Mutational analysis of a minibinder against a GNAT acetyltransferase

The starting design is a 70-residue minibinder with three helices, set against a GNAT family acetyltransferase from Paracoccaceae.

Target sequence: MIIRPATPADLPGIRAIAEAAYRPYVARNGLEPAPLNEDYAACLPRTWVLDEDGPQGFVVLIDQPDHMLLDNVAVGPGAQGKGYGRALMDFAEGHARAAHLPAIRLYTQEIMVENLAIYTRRGYVETHRATEDGLPRVFMEKRL

Starting design: SDMDDLSPEEQRERLREALKGAYESMQKRLGKKIDPKSDKLIKELIKIAEKSKDGDDFDKRMAKFQRALR

Folding the sequences together gives this model.
């Protein structure tokens, strides 16, 4: 298992992972999460793939002046329970530390309640809430 | 992590507060329109946070909960 920069050859796998990871949330409130409509080709320079016989998950990381933005993280359905989500989160936080950034930030939709619990367990603290493009989001930060 | 430095009771309280805060925000914005499945899910997660004796127990219960969602 390795986490590496994404290439254009990864795009079909990335799109499939995003579809599988985010489509089920539409049933909860009738709203499409932003990752279902994302331009993943444009994200490639900021995308890292967890590779084990092909893409099993990915993370999109954006350097900001005073924090790392974890813009997207997703794990494929067959990869659940294998620790890949933990590996991607550890990678993102390690990447931010290596860049000497004092914090890492993310947001999740309010209805993704299991994600709130996971991030809180990892030491993320809610900073605020906002509705963006009709999507109710919870914004969180972890000081590094 | 900061969470691992906390006592088991403090870890549970932080998780409970985060989950209750999310639920209260959804109630304020949605009121009676909260989807019944989402309402059940967040209440069940709050119970997991309350019943877990430490972070490892929480992780075990959370993993079981997530498998049941699939």
């Amino acid at each position: 298992m390795i986490i590496r920069p994404a290439t254009p050859a990864d795009l079909p796998g990335i799109r499939a992972i995003a579809e599988a990871a985010y489509r089920p949330y539409v049933a909860r409130n009738g709203l499409e999460p932003a990752p279902l409509n994302e331009d993943y080709a444009a994200c490639l320079p900021r995308t890292w793939v967890l590779d084990e016989d092909g893409p099993q998950g990915f993370v999109v990381l954006i350097d900001q002046p005073d924090h790392m933005l974890l813009d997207n993280v997703a794990v494929g359905p067959g990869a659940q329970g294998k620790g890949y989500g933990r590996a991607l989160m550890d990678f993102a936080e390690g990447h931010a530390r290596a860049a000497h950034l004092p914090a890492i930030r993310l947001y999740t939709q309010e209805i993704m309640v299991e994600n709130l619990a996971i991030y809180t367990r990892r030491g993320y603290v809610e900073t605020h809430r906002a509705t963006e493009d009709g999507l109710p989001r919870v914004f969180m930060e972890k000081r590094l | 992590s900061d969470m691992d430095d906390l006592s088991p009771e403090e870890q549970r309280e932080r998780l409970r507060e985060a989950l209750k805060g999310a639920y209260e925000s959804m109630q304020k914005r949605l009121g009676k329109k909260i989807d019944p499945k989402s309402d059940k899910l967040i209440k069940e997660l709050i119970k997991i946070a309350e019943k877990s004796k430490d972070g490892d127990d929480f992780d075990k219960r959370m993993a079981k909960f997530q498998r049941a969602l699939r």

All structures and rankings here come from predictions of the interface, and none has been tested by experiment.

The binder lies mainly along one target helix. Its Met3, Leu15 and Phe58 rest against target Arg121, with which its Asp4 and Asp59 form salt bridges, while its Leu41, Ile42 and Leu45 cover target Val113. Binder helix 1 also reaches target Glu110 and Arg129, and the C-terminal tail meets target Gln80. Each mutant is made from, and compared with, the best design so far, called the incumbent.

1. R29K replaces an arginine in helix 1 that forms a salt bridge with target Glu110 and lies against Pro136. The mutant ranks worse and is set aside. It cannot be placed on the target with confidence. Since lysine keeps the charge, the reach or shape of arginine's guanidinium group probably matters too.

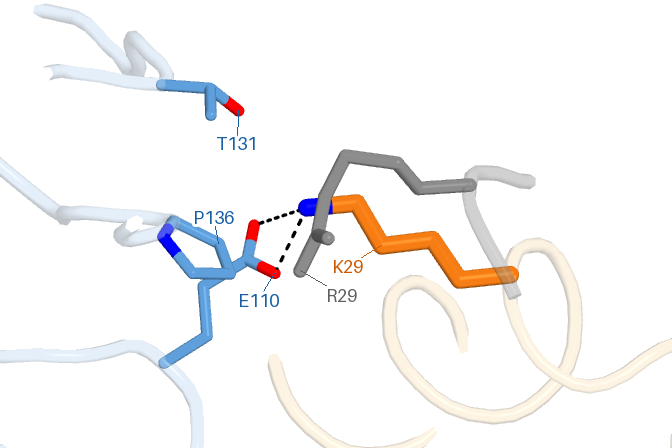
R29K is shown with the old side chain in gray, the new one in orange, and target Glu110, Thr131 and Pro136 in blue. Dashes in these pictures mark polar contacts in a single prediction; the discussion ignores those that don't recur across predictions.

2. S38T and D56L are made together. Ser38, in helix 2, grazes target Arg28, and Asp56, in helix 3, grazes target Arg121. The calculation favors the pair, and this mutant becomes the incumbent. Both new side chains touch the target only lightly, but the binder shifts: its Asp35 meets target Arg28, its Phe65 meets Glu114, and its Arg67 forms a backbone-to-backbone hydrogen bond with Val75. The gain may come from this new seating, though the comparison cannot divide the credit.

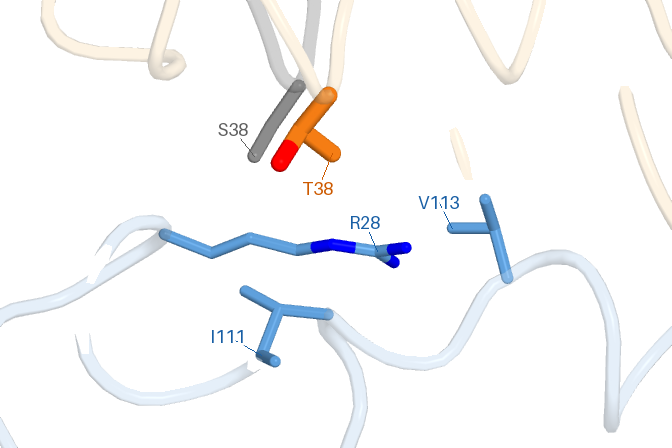
S38T is shown beside target Arg28, Ile111 and Val113.

3. L56D restores aspartate where leucine brushes target Arg121, leaving Thr38 in place. The mutant ranks lower, so Leu56 stays. Asp56 has no lasting contact, and the binder shifts, losing the bonds from its Gly55 and Asp59 to Arg121 and the packing of its Met62 on target Ile118. Leucine therefore helps in its own right, perhaps by positioning helix 3.

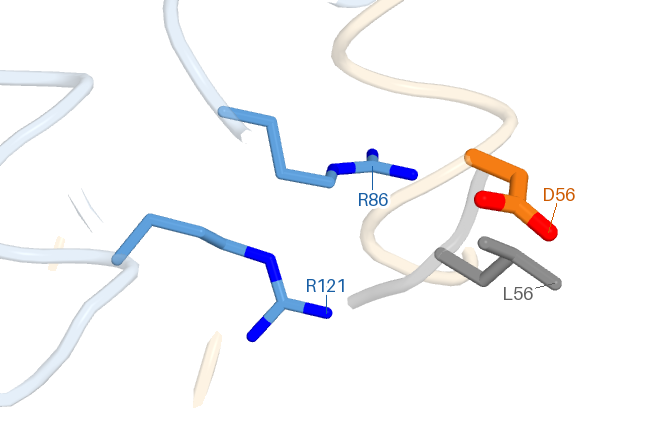
L56D is shown with target Arg86 and Arg121.

4. R29E reverses the charge of the arginine paired with target Glu110 and resting on Pro136. It is disfavored by the calculation, and Arg29 is retained. The glutamate still reaches Pro136 but puts a negative charge beside Glu110, so an attraction has probably become a repulsion.

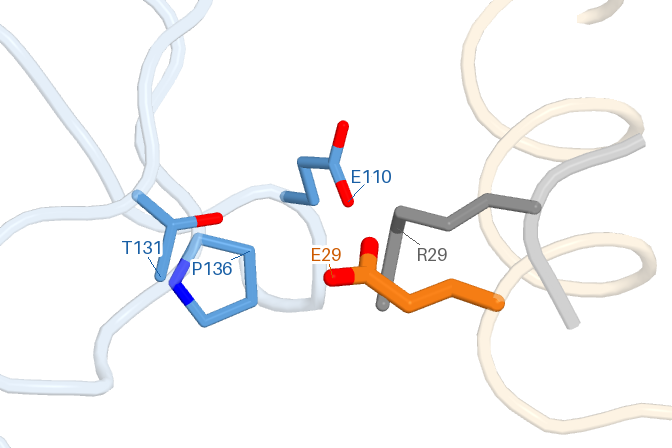
R29E is shown near target Glu110, Thr131 and Pro136.

5. T38W puts tryptophan in helix 2, where threonine lightly touches target Arg28, Ile111 and Val113. This mutant ranks worse, and the incumbent stands. No reliable placement emerges, so contacts cannot explain the result, although the indole ring may be too large for the space.

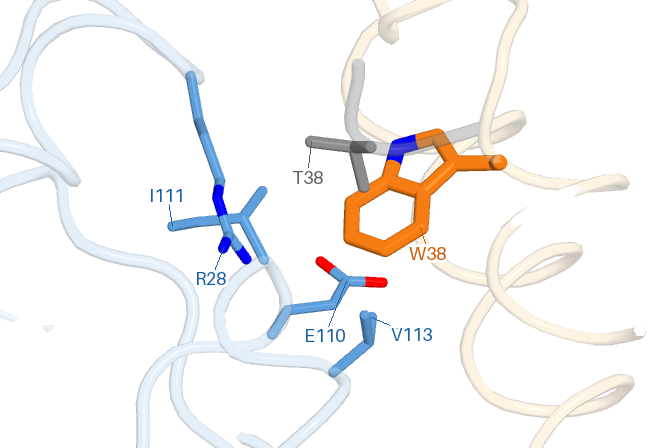
T38W is laid onto the earlier design's pose, with target Arg28, Glu110, Ile111 and Val113.

6. D35H, F58R and Q66A alter three separate regions. Loop residue Asp35 lies against target Arg28, and Phe58 in helix 3 against Ala117 and Arg121. In the tail, Gln66 touches target Gln80 and hydrogen-bonds to the backbone of Ala20. The combination ranks far worse and is dropped. Its position on the target is uncertain. Exchanging an aromatic ring for a positive charge near Arg121 is a plausible cause, but no mutation is isolated.

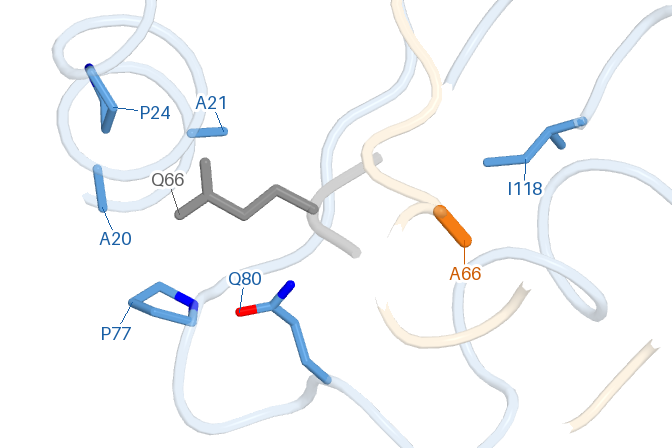
Q66A is laid onto the earlier design's pose, among target residues including Ala20, Gln80 and Ile118.

7. F65H changes a helix 3 phenylalanine that rests on target Glu114. The mutant ranks higher and takes over as incumbent. Histidine keeps that contact, while binder Met26 gains packing on target Val113 and binder Ala63 on Gly81, although binder Arg67 moves near the like-charged target Arg28. A smaller, polar ring is likely a better neighbor for a carboxylate.

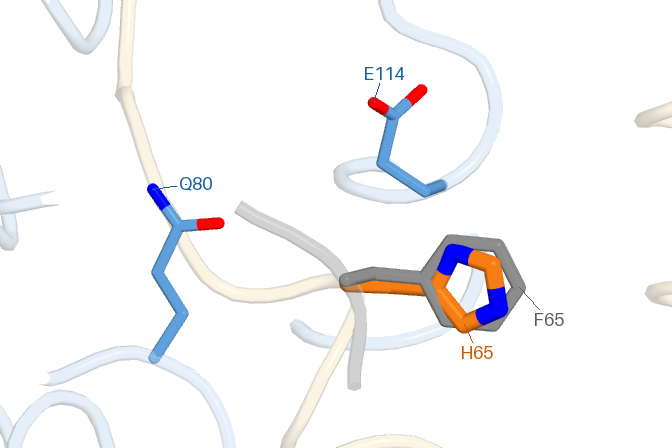
F65H is shown with target Gln80 and Glu114.

8. Q66V replaces the tail glutamine, which now lies against target Gly85 and Ile118 and hydrogen-bonds to the backbone of Arg86. The calculation disfavors the change, so it is not kept. Valine retains only the Ile118 contact, and binder Leu69 exchanges its contacts with target Tyr22 and Leu70 for Met89 and Tyr119. A longer side chain with a polar tip seems to help hold the tail in place.

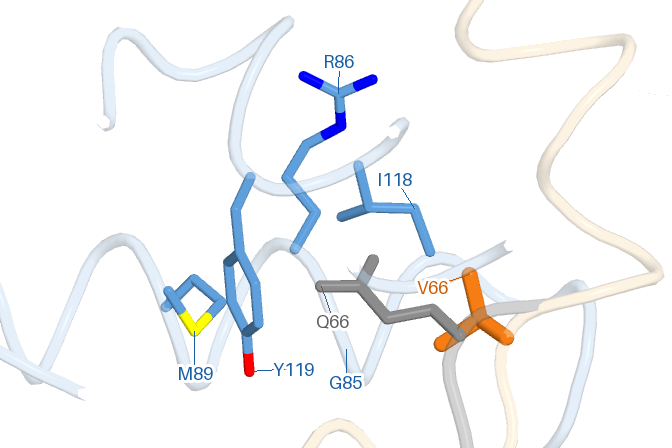
Q66V is shown with target Gly85, Arg86, Met89, Ile118 and Tyr119.

9. Q11R, I42H and R67T are combined. Gln11 in helix 1 skims target Arg121, and Ile42 in helix 2 covers target Val113. The tail's Arg67 rests on target Tyr25 and Gln80, lies near Arg28 and pairs its backbone with that of Val75. Ranking far lower, the mutant is discarded. The calculation gives no dependable arrangement of the complex. Poorer packing at position 42 or 67 could contribute, but the effects cannot be separated.

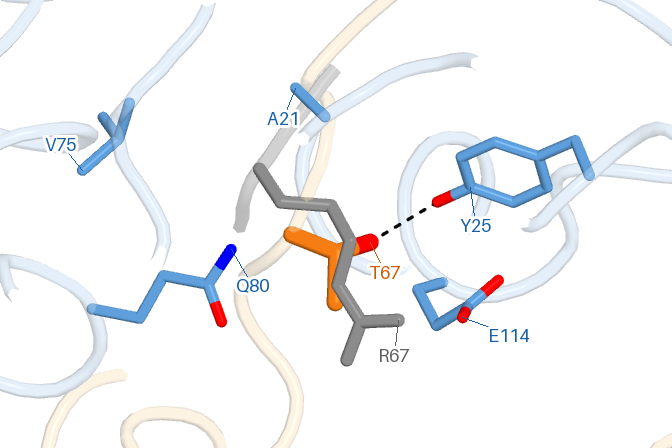
R67T is shown among target residues including Tyr25, Val75 and Gln80.

10. L41Y exchanges a helix 2 leucine that sits on target Val113. The mutant is favored and becomes the incumbent. Tyrosine lies against target Arg28 and Glu114 instead. Binder Thr38 gains packing on Arg28 and binder Arg29 on Glu110, while the tail loses packing on target Tyr25. A long aromatic side chain with a polar end probably suits these charged neighbors better than leucine does.

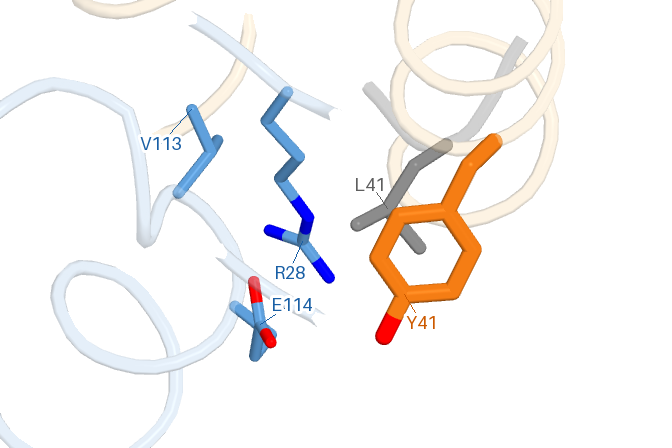
L41Y is shown with target Arg28, Val113 and Glu114.

11. M3R, L45V and Q66Y come together. Met3, in the N-terminal loop, contacts target Thr120 and Arg121, and Leu45 in helix 2 contacts target Glu114. The tail's Gln66 meets target Gly85, Ile118 and the Arg86 backbone. The calculation strongly disfavors this mutant, leaving the incumbent unchanged. Without a trustworthy pose the cause stays open, and repulsion at position 3, reduced packing at 45 and crowding at 66 are all possible.

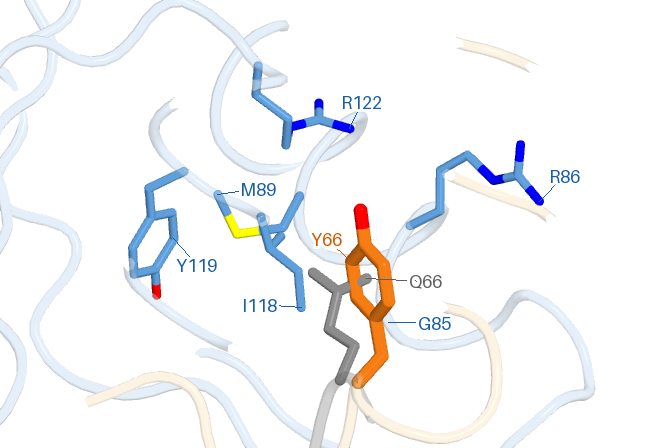
Q66Y is shown among target residues including Gly85, Arg86, Met89 and Ile118.

12. G55K adds a side chain to a helix 3 glycine whose backbone hydrogen-bonds to target Arg121. The mutant ranks far worse, and glycine stays. Lysine presses against Arg121, bringing like charges together, and the hydrogen bond is gone. Any bulk here may obstruct the arginine's approach to the backbone, with repulsion adding to the cost.

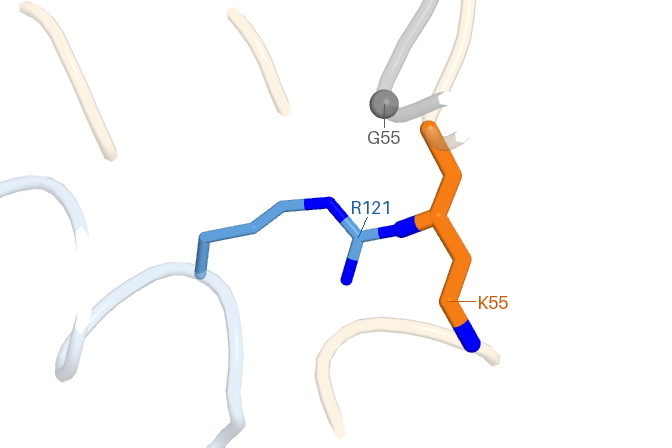
G55K is shown beside target Arg121.

13. R70M replaces the binder's last residue. By now this arginine forms salt bridges with target Glu38 and Asp71, lies against Pro35 and Tyr107, and hydrogen-bonds with Tyr22, Asp71, Tyr107 and Gln109, though it is close to Arg137. The mutant ranks far lower and is not carried forward. Methionine touches target Tyr22, Pro35, Asn72 and Tyr107 but makes none of the polar bonds. Filling this acidic site is apparently no substitute for matching its charge and hydrogen bonding.

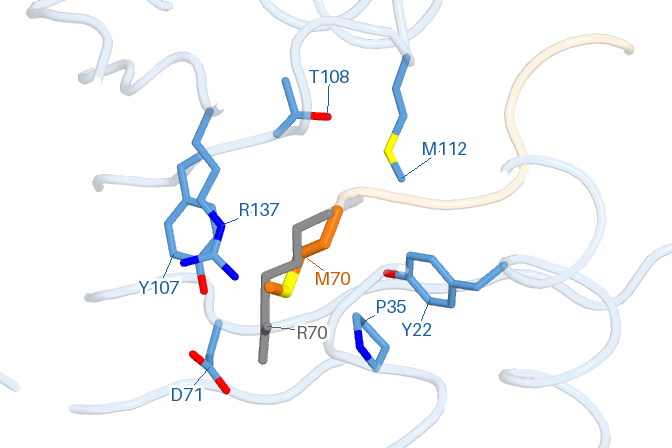
R70M is shown among target residues including Tyr22, Pro35, Asp71 and Tyr107.

14. S25K, I34L and Q66E are introduced together. Ser25 in helix 1 only brushes target Glu110 and Arg129, and loop residue Ile34 has no stable contact. Gln66 still meets target Gly85, Ile118 and the Arg86 backbone. The mutant ranks better, and all three mutations pass to the new incumbent. Glu66 keeps the Arg86 hydrogen bond and lies against Met89 and Ile118, Leu34 grazes target Ile111, and the tail regains contact with target Tyr25. Lys25 sits near the like-charged target Arg129, so the gain need not mean that every mutation helps.

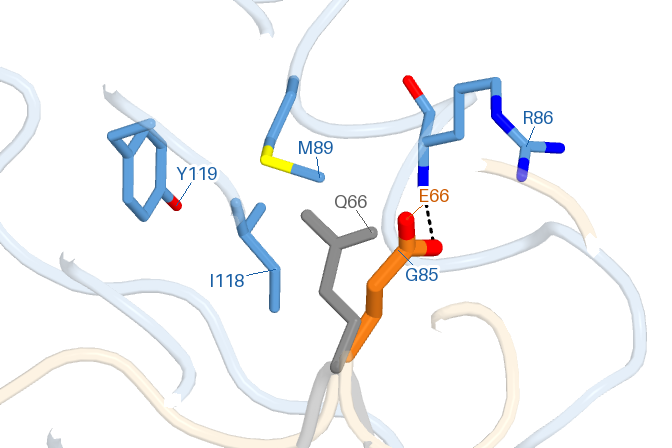
Q66E is shown with target Gly85, Arg86, Met89, Ile118 and Tyr119.

15. A18H and G55Y enlarge two small residues. Ala18 in helix 1 rests on target Thr120, and the Gly55 backbone bonds to target Arg121. The pair is strongly disfavored, and neither is kept. His18 adds hydrogen bonds to target Thr120 and the Leu116 backbone, but Tyr55 merely leans on Arg121, and binder Met3 and Asp4 lose their hold on that arginine. Together with G55K, this suggests that position 55 tolerates little bulk, although His18 may share the blame.

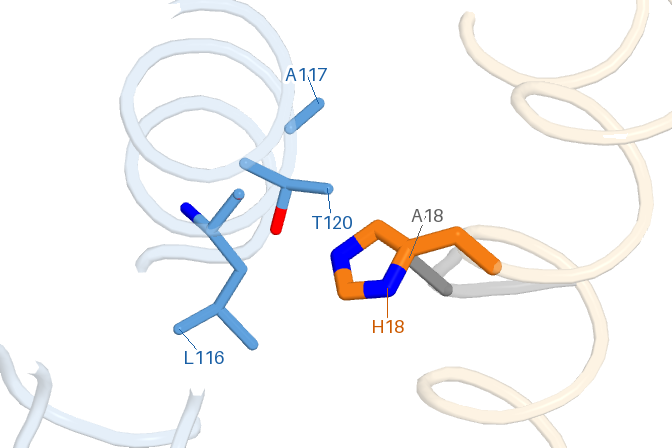
A18H is shown with target Leu116, Ala117 and Thr120.

16. L34I returns isoleucine to the loop position where leucine just reaches target Ile111. The mutant ranks far worse, so Leu34 remains. Ile34 makes no persistent contact, and in the tail Glu66 loses target Met89 while Leu69 trades target Tyr22 and Leu70 for Met89 and Tyr119. The reversal shows that Leu34 matters in this background, but its slight contact does not explain so large an effect. Isoleucine's branching near the backbone may alter the loop and, through it, the binder's seating.

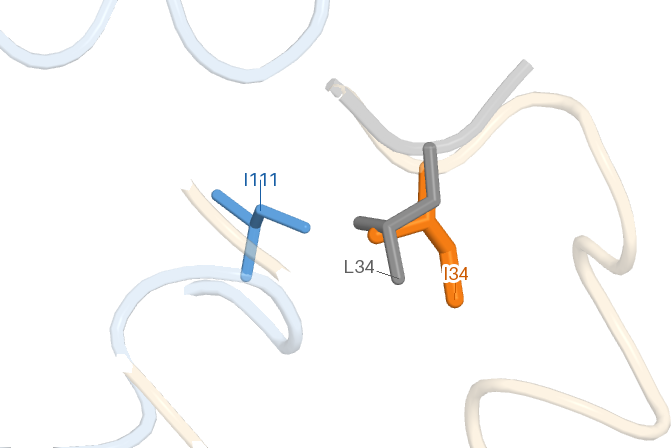
L34I is shown beside target Ile111.

The best design overall is mutant 14, which carries S25K, I34L, S38T, L41Y, D56L, F65H and Q66E. It ranks far better than the start, and its interface is predicted with confidence.

Final design: SDMDDLSPEEQRERLREALKGAYEKMQKRLGKKLDPKTDKYIKELIKIAEKSKDGLDFDKRMAKHERALR

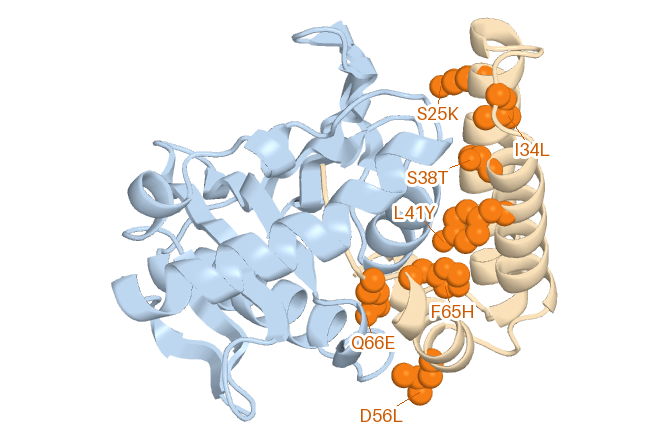
The final complex is shown with the target in pale blue, the binder in pale orange and the side chains that differ from the start as orange spheres.

The predictions favor a binder that surrounds target Arg121 with acidic residues at positions 4 and 59, nonpolar ones at 3, 15 and 58, and an accessible glycine backbone at 55. Along the same target helix, binder Leu19, Ile42, Leu45 and Met62 supply hydrophobic packing, while polar rings, Tyr41 and His65, are preferred beside target Glu114. Position 29 does better with arginine facing target Glu110 than with lysine or glutamate. Leucine is favored at 34 and 56 despite little direct contact.

The tail provides the other main modeled anchor. Glutamate or glutamine at 66 reaches the backbone of target Arg86, and the backbone of residues 67 to 70 hydrogen-bonds to the target. Binder Leu69 sits among target Leu70, Val73, Leu106 and Tyr119, and binder Arg70 pairs with target Glu38 and Asp71.

The calculations argue against bulk at 38, a large or positive side chain at 55, isoleucine at 34, aspartate at 56, and nonpolar replacements that give up the polar bonds at 66 or 70.